Student: The target is the YtzH-like protein from Virgibacillus: MLTVNDQLTVLHDILTEQSEECCGDINEYKQIKRIIQTLMANESITDEELLSLLPEIYNYGIQGEQAQNLEEHVTTNKGNIETWTSHIIQSNLE

The starting minibinder is: SEEEELIEFAEEIIELFEALIKIVRRRVERSAEGPEERSEGLEKVIKAQKEKIKEKVEEKASRASNPEELREVFEEAFEWLYRFYLYLRRKLLR

A model of the two together, with the target as the first chain:
Amino acid sequence: MLTVNDQLTVLHDILTEQSEECCGDINEYKQIKRIIQTLMANESITDEELLSLLPEIYNYGIQGEQAQNLEEHVTTNKGNIETWTSHIIQSNLE
Amino acid sequence: SEEEELIEFAEEIIELFEALIKIVRRRVERSAEGPEERSEGLEKVIKAQKEKIKEKVEEKASRASNPEELREVFEEAFEWLYRFYLYLRRKLLR
């Protein structure tokens, strides 16, 4: 089984790459959703701030799978992505 | 048919694999450390691992007799592709 840190590392990299490229694809959003589902099911996140962000990240994944404009979905969410990735780094690096 | 479902299942795993590998490829391309030599070796390792994952997924999924066993195959495959991604991340990325 992957550690929580491993899963957060993959999540962080996907989100960061989307923000840098200003575009996502459906397989990336499927993975975002899957990682969040796994993290929630395992109840492994104890950082309350990060825990509160998981539903937001999950919804971002759902909306990404259904987005008509993939570039706009990422750019509209850049501020959110920066918040999410910052908290992931804070949780994993400490 | 059952065979068509197994092919689609394996293809979904491979699509997820490719989405993660895209991150590695982009980051290697941006790196100054021997991009040409690393690219040739990288592609050989990626191809070998992709075929290994596909074969293992098809073999285990064909033995699954109910939805729970198939879900376990998917979860195991997900772990294999993430461990491989994390391995490449450590070896090739900062």

Tutor: All structures and outcomes here are predicted, and no binding has been measured.

Student: Binder Tyr82 touches target Leu2, Val10 and Ile35 and hydrogen-bonds to Gln31; Leu81 has no steady contact. Would Leu81Val+Tyr82Leu be preferred over the starting design?

Tutor: No, the start is predicted to bind better and remains the parent. Leu82 keeps Leu2 and Val10. Losing both Gln31 and Ile35 may be the cost, though Val81 could also contribute.

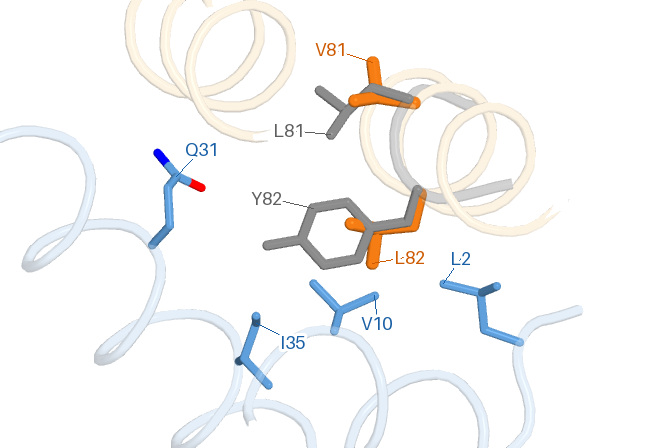
Tyr82Leu and Leu81Val near target Leu2, Val10, Gln31 and Ile35, with old side chains gray, new ones orange and target residues blue. Each close-up shows one of several predicted models, with close polar atoms joined by dashes; the text follows the consensus of the predictions, so the two can differ.

Student: Lys22 forms salt bridges with target Asp25 and Glu28, and Phe78 rests against Arg34. Does Lys22Gly+Phe78Met at least match the parent?

Tutor: No, its predicted binding falls short. Met78 still meets Arg34, but glycine loses both salt bridges and may loosen the helix.

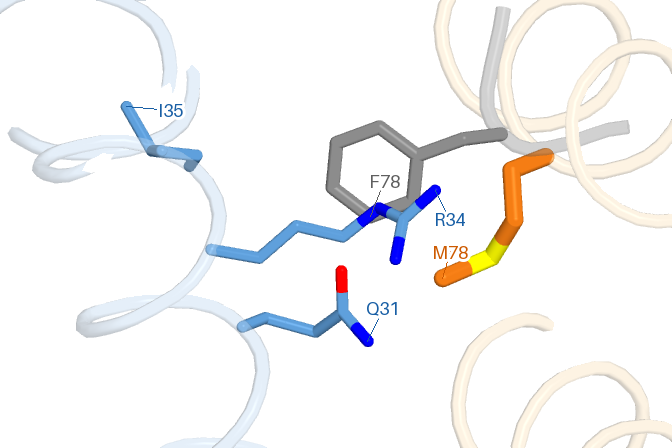
Phe78Met beside target Gln31, Arg34 and Ile35.

Student: Arg27 pairs with target Asp13 and Glu17, while Leu86 covers Asp6, Thr9 and Val10. True or false: Arg27Lys+Leu86Val would outperform the parent.

Tutor: False, it is predicted to underperform badly. Lys27 only grazes Asp13, and the shorter Val86 reaches just Asp6. Thinning two contact patches together may explain the drop.

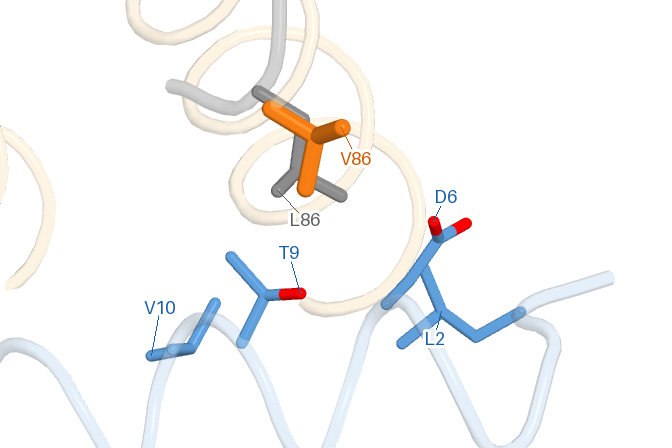
Leu86Val with target Leu2, Asp6, Thr9 and Val10.

Student: Arg26 lies against target Glu21, and Phe78 against Arg34. Arg26Met+Phe78Tyr: keep or toss?

Tutor: Toss; predicted binding worsens. Met26 still touches Glu21, and Tyr78 adds hydrogen bonds to Gln31 and Arg34. Removing a positive charge beside target acids may outweigh those gains.

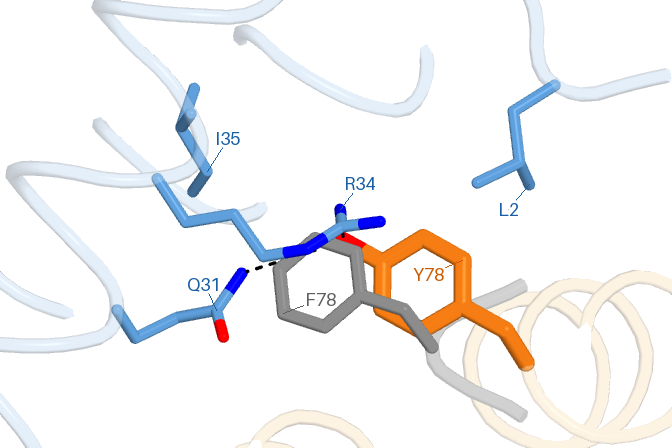
Phe78Tyr near target Leu2, Gln31, Arg34 and Ile35.

Student: Phe74 brushes target Arg34, while Glu79 touches Met1 and Leu2 and hydrogen-bonds to Met1's backbone. Could Phe74Leu+Glu79Ala weaken the interaction?

Tutor: Yes, it is expected to. Leu74 makes no steady contact and Ala79 hardly reaches Leu2, probably loosening the hold on the target's N-terminus.

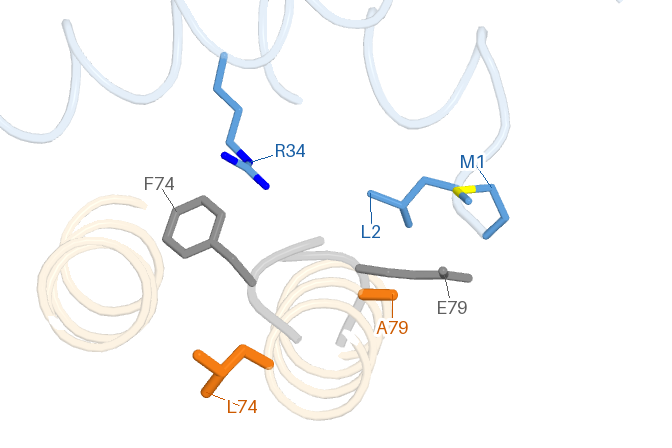
Glu79Ala and Phe74Leu with target Met1, Leu2 and Arg34.

Student: Arg27 bridges target Asp13 and Glu17, and Glu75 skims Arg34. Would Arg27Asp+Glu75Trp be preferred?

Tutor: No, the parent is predicted to bind far better. Trp75 leans on Arg34, but Asp27 loses contact and binder Arg30 loses two salt bridges. The target's acids plausibly repel the added negative charge.

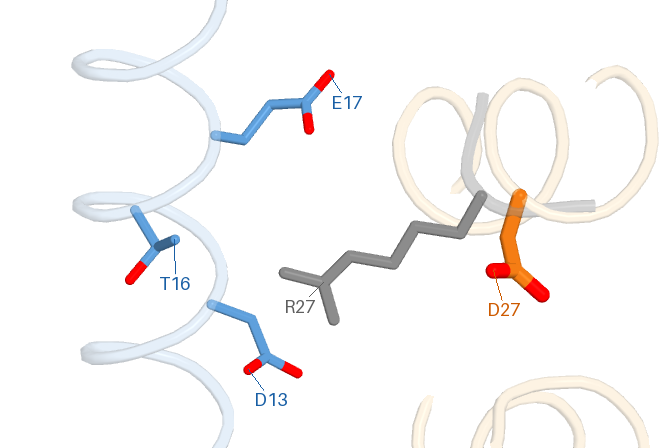
Arg27Asp near target Asp13, Thr16 and Glu17.

Student: Arg26 touches target Glu21, and Arg30 pairs with Glu17, Glu20 and Glu21. Is Arg26Ala+Arg30Glu at least as good as the parent?

Tutor: No, it falls short in the prediction. Ala26 loses contact, and Glu30 sits close to target Glu20, probably turning attraction into repulsion.

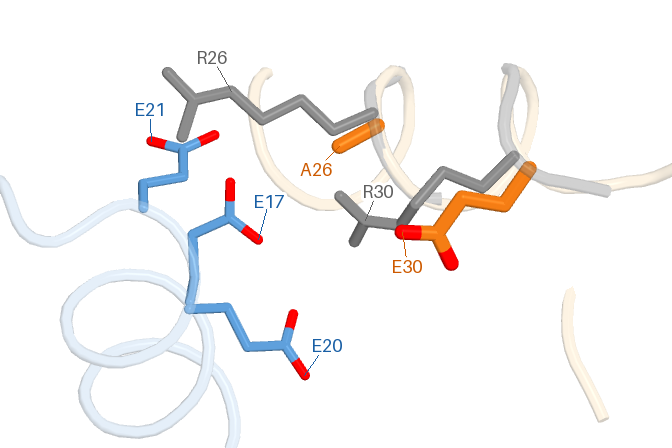
Arg30Glu and Arg26Ala opposite target Glu17, Glu20 and Glu21.

Student: Arg26 meets target Glu21, whereas Glu29 has no lasting contact. True or false: Arg26Lys+Glu29Ala would outperform the parent.

Tutor: False, a tie is predicted, so the parent stays. Lys26 forms a salt bridge with Glu21, and Ala29 remains uninvolved. Either positive side chain seems to suit position 26.

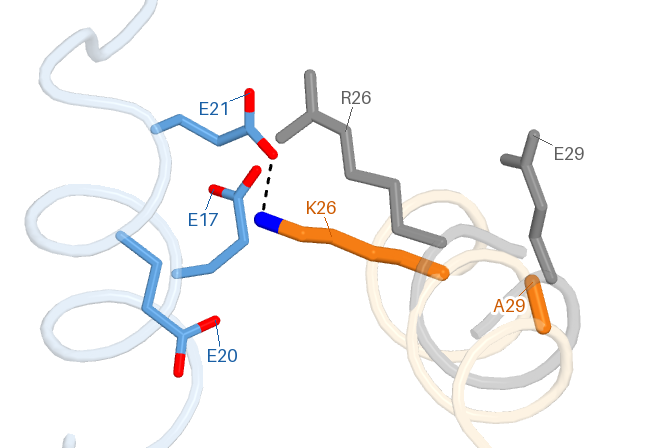
Arg26Lys and Glu29Ala with target Glu17, Glu20 and Glu21.

Student: Glu15 grazes target Asn27, and Arg30 engages three target glutamates. Keep or toss Glu15Thr+Arg30His?

Tutor: Toss; computed binding worsens. Thr15 settles against Asn27, but His30 makes no steady contact. Histidine is shorter and mostly neutral, so it probably cannot replace those salt bridges.

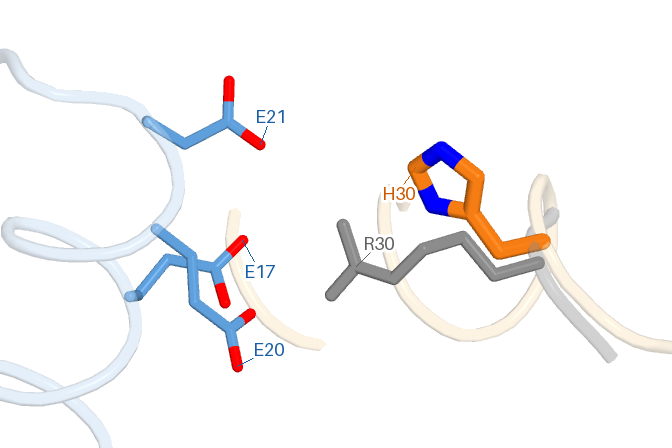
Arg30His near target Glu17, Glu20 and Glu21.

Student: Leu16 touches target Asn27 and Gln31, with a backbone hydrogen bond to Gln31; Glu75 brushes Arg34. Could Leu16Phe+Glu75Met weaken the interaction?

Tutor: Yes, weaker binding is predicted. Phe16 keeps only packing against Gln31, Met75 loses contact, and binder Leu20, Lys22 and Ile23 each lose a partner. The bulky ring may displace the helix.

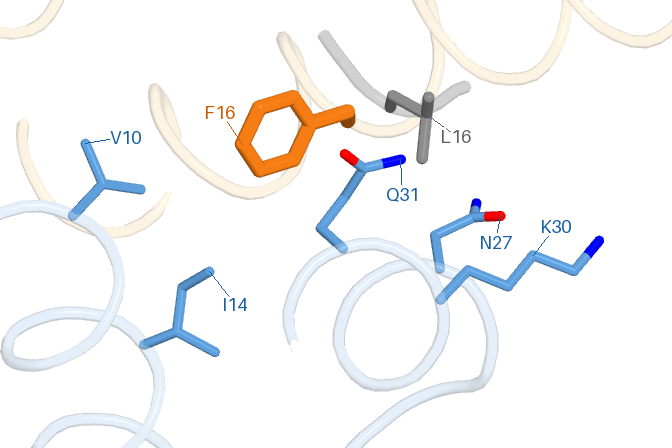
Leu16Phe among target Val10, Ile14, Asn27, Lys30 and Gln31.

Student: Glu15 only skims target Asn27, while Leu16 contacts Asn27 and Gln31. Would Glu15Gly+Leu16Thr be preferred?

Tutor: Yes, it is predicted to bind better and becomes the parent. Gly15 still skims Asn27, Thr16 touches and hydrogen-bonds to Gln31, and binder Glu12 reaches target Lys30. Smaller residues may fit this polar surface better, though neither edit is isolated.

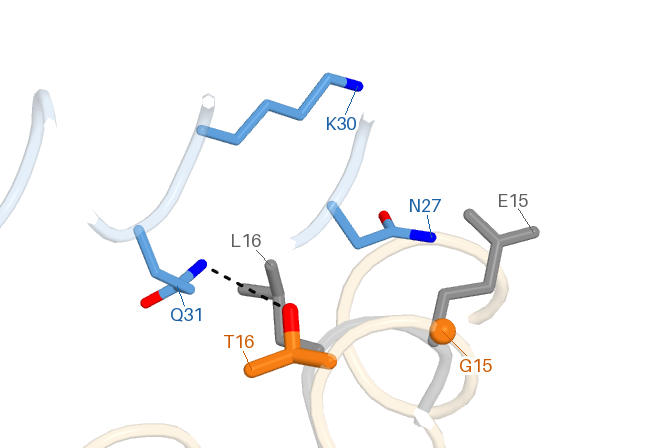
Leu16Thr and Glu15Gly beside target Asn27, Lys30 and Gln31.

Student: Arg27 pairs with target Asp13 and Glu17, and Arg83 touches Leu2 and hydrogen-bonds to Met1's backbone. Does Arg27Met+Arg83Lys at least equal this parent?

Tutor: Yes, predicted binding about matches, but the parent stays. Met27 hardly touches Asp13, while Lys83 lies against Met1 and Leu2. Binder Arg26 now reaches Glu17, perhaps compensating, so Arg27's salt bridges appear dispensable here.

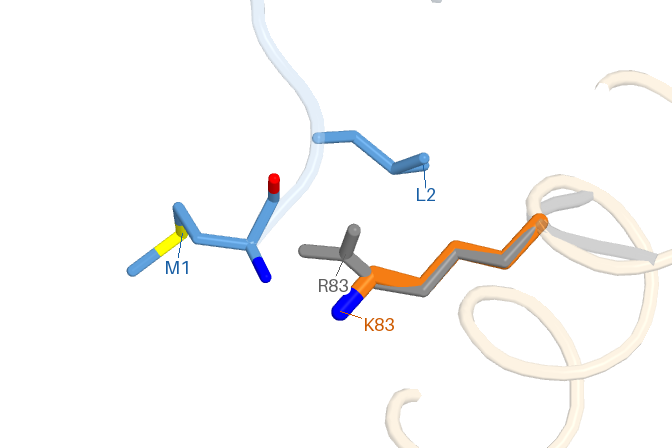
Arg83Lys beside target Met1 and Leu2.

Student: Gly15 grazes target Asn27. Tyr82 touches Leu2, Val10, Gln31 and Ile35, hydrogen-bonding to Gln31. True or false: Gly15Pro+Tyr82Asp would outperform the parent.

Tutor: True, according to the prediction, so it is the new parent. Pro15 still grazes Asn27, and Asp82 keeps only Leu2 and the Gln31 bond, which hardly explains a gain. New links elsewhere may help: binder Glu12 forms a salt bridge with target Lys30, and Thr16's hydrogen bond moves to Arg34.

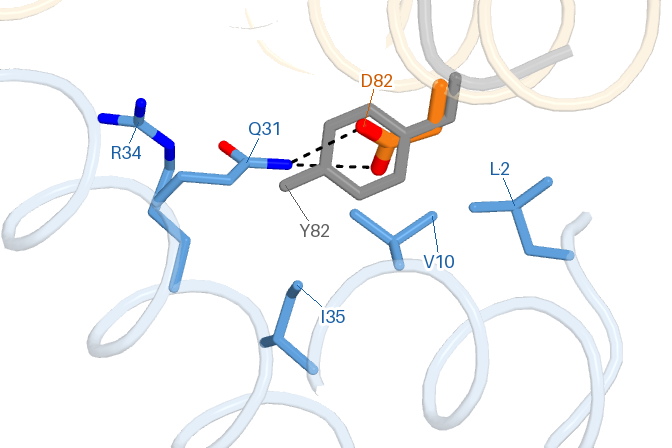
Tyr82Asp with target Leu2, Val10, Gln31, Arg34 and Ile35.

Student: Glu79 hydrogen-bonds to the backbone of target Met1 and Leu2, and Tyr85 to Asp13. Glu79Asp+Tyr85His: keep or toss?

Tutor: Toss; binding is modelled as worse. His85 preserves the Asp13 bond, but Asp79 scarcely touches Leu2. Like alanine, aspartate seems too short to hold the target's N-terminus.

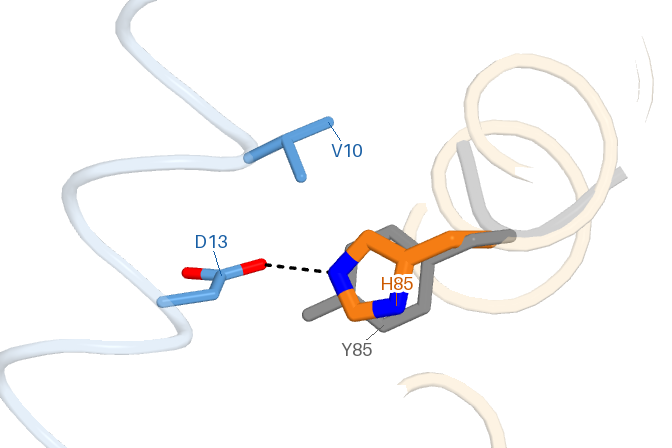
Tyr85His beside target Val10 and Asp13.

Student: Arg27 now pairs with target Asp13 alone, and Phe78 rests on Arg34. Could Arg27Leu+Phe78Glu weaken the interaction?

Tutor: Yes, a large loss is predicted. Glu78 gains a salt bridge with Arg34, while Leu27 loses contact and binder Thr16 and Leu20 lose packing. Since Met27 was tolerated, the missing charge alone is an unlikely explanation; position 78 may also need a nonpolar side chain.

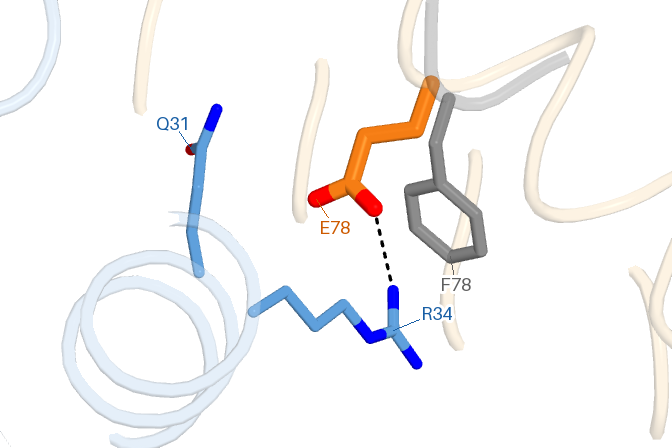
Phe78Glu near target Gln31 and Arg34.

Student: Phe78 lies against target Arg34, while Asp82 touches Leu2 and hydrogen-bonds to Gln31. Would Phe78Ile+Asp82Met be preferred?

Tutor: Yes, it is predicted to bind better, and both edits are kept. Ile78 stays on Arg34, Met82 contacts Leu2, Val10 and Ile35, and binder Leu20 reaches Val10. Fuller coverage of this hydrophobic patch probably outweighs the lost hydrogen bond, though the edits share the credit.

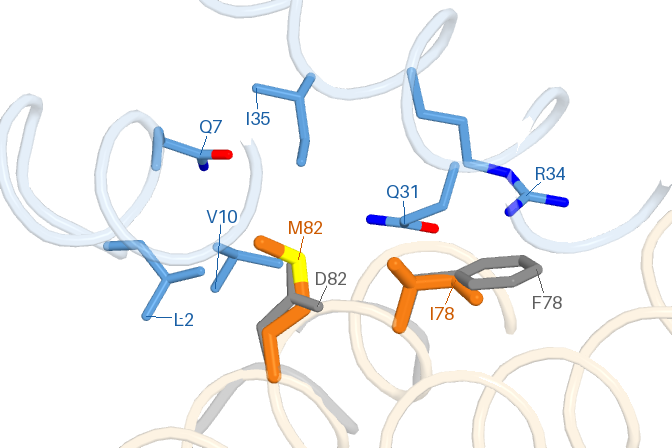
Asp82Met and Phe78Ile among target Leu2, Gln7, Val10, Gln31, Arg34 and Ile35.

Student: Which design is best overall?

Tutor: That last variant, carrying Glu15Pro+Leu16Thr+Phe78Ile+Tyr82Met relative to the start. It is predicted to bind far better than the starting design, with a confidently modelled interface: SEEEELIEFAEEIIPTFEALIKIVRRRVERSAEGPEERSEGLEKVIKAQKEKIKEKVEEKASRASNPEELREVFEEAIEWLMRFYLYLRRKLLR

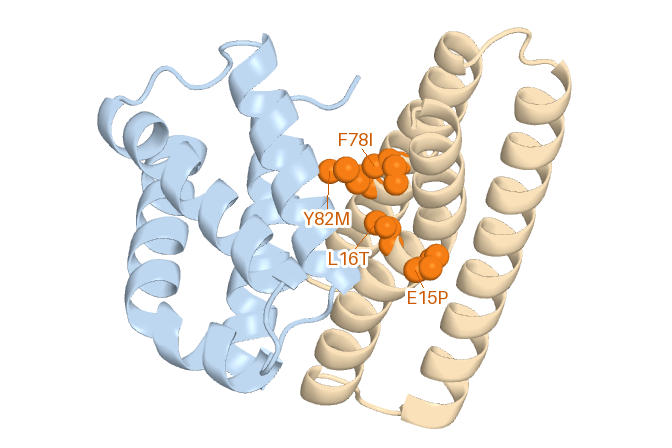
The final complex, with the target pale blue, the binder pale orange and side chains that differ from the start as orange spheres.

Student: What does this target want from a binder?

Tutor: The predictions favor positive charge along its acidic face: binder Lys22 at target Asp25 and Glu28, arginine or lysine at 26 by Glu21, and Arg30 among Glu17, Glu20 and Glu21. Binder Arg27, Tyr85 and Arg89 converge on target Asp13, although methionine can serve at 27. Binder Glu12 complements the target's basic Lys30 and Arg34.

They also favor nonpolar binder residues Leu20, Ile23, Met82 and Leu86 over the target's Leu2, Val10, Ile14 and Ile35, with Ile78 against Arg34 and a small Thr16 against Gln31.

They disfavor acids at binder positions 27 and 30, a bulky ring at 16, and shorter side chains at 22, 30, 79 or 86, though Glu79 has no steady contact in the final model. Because the edits came in pairs, each single-position preference remains an inference.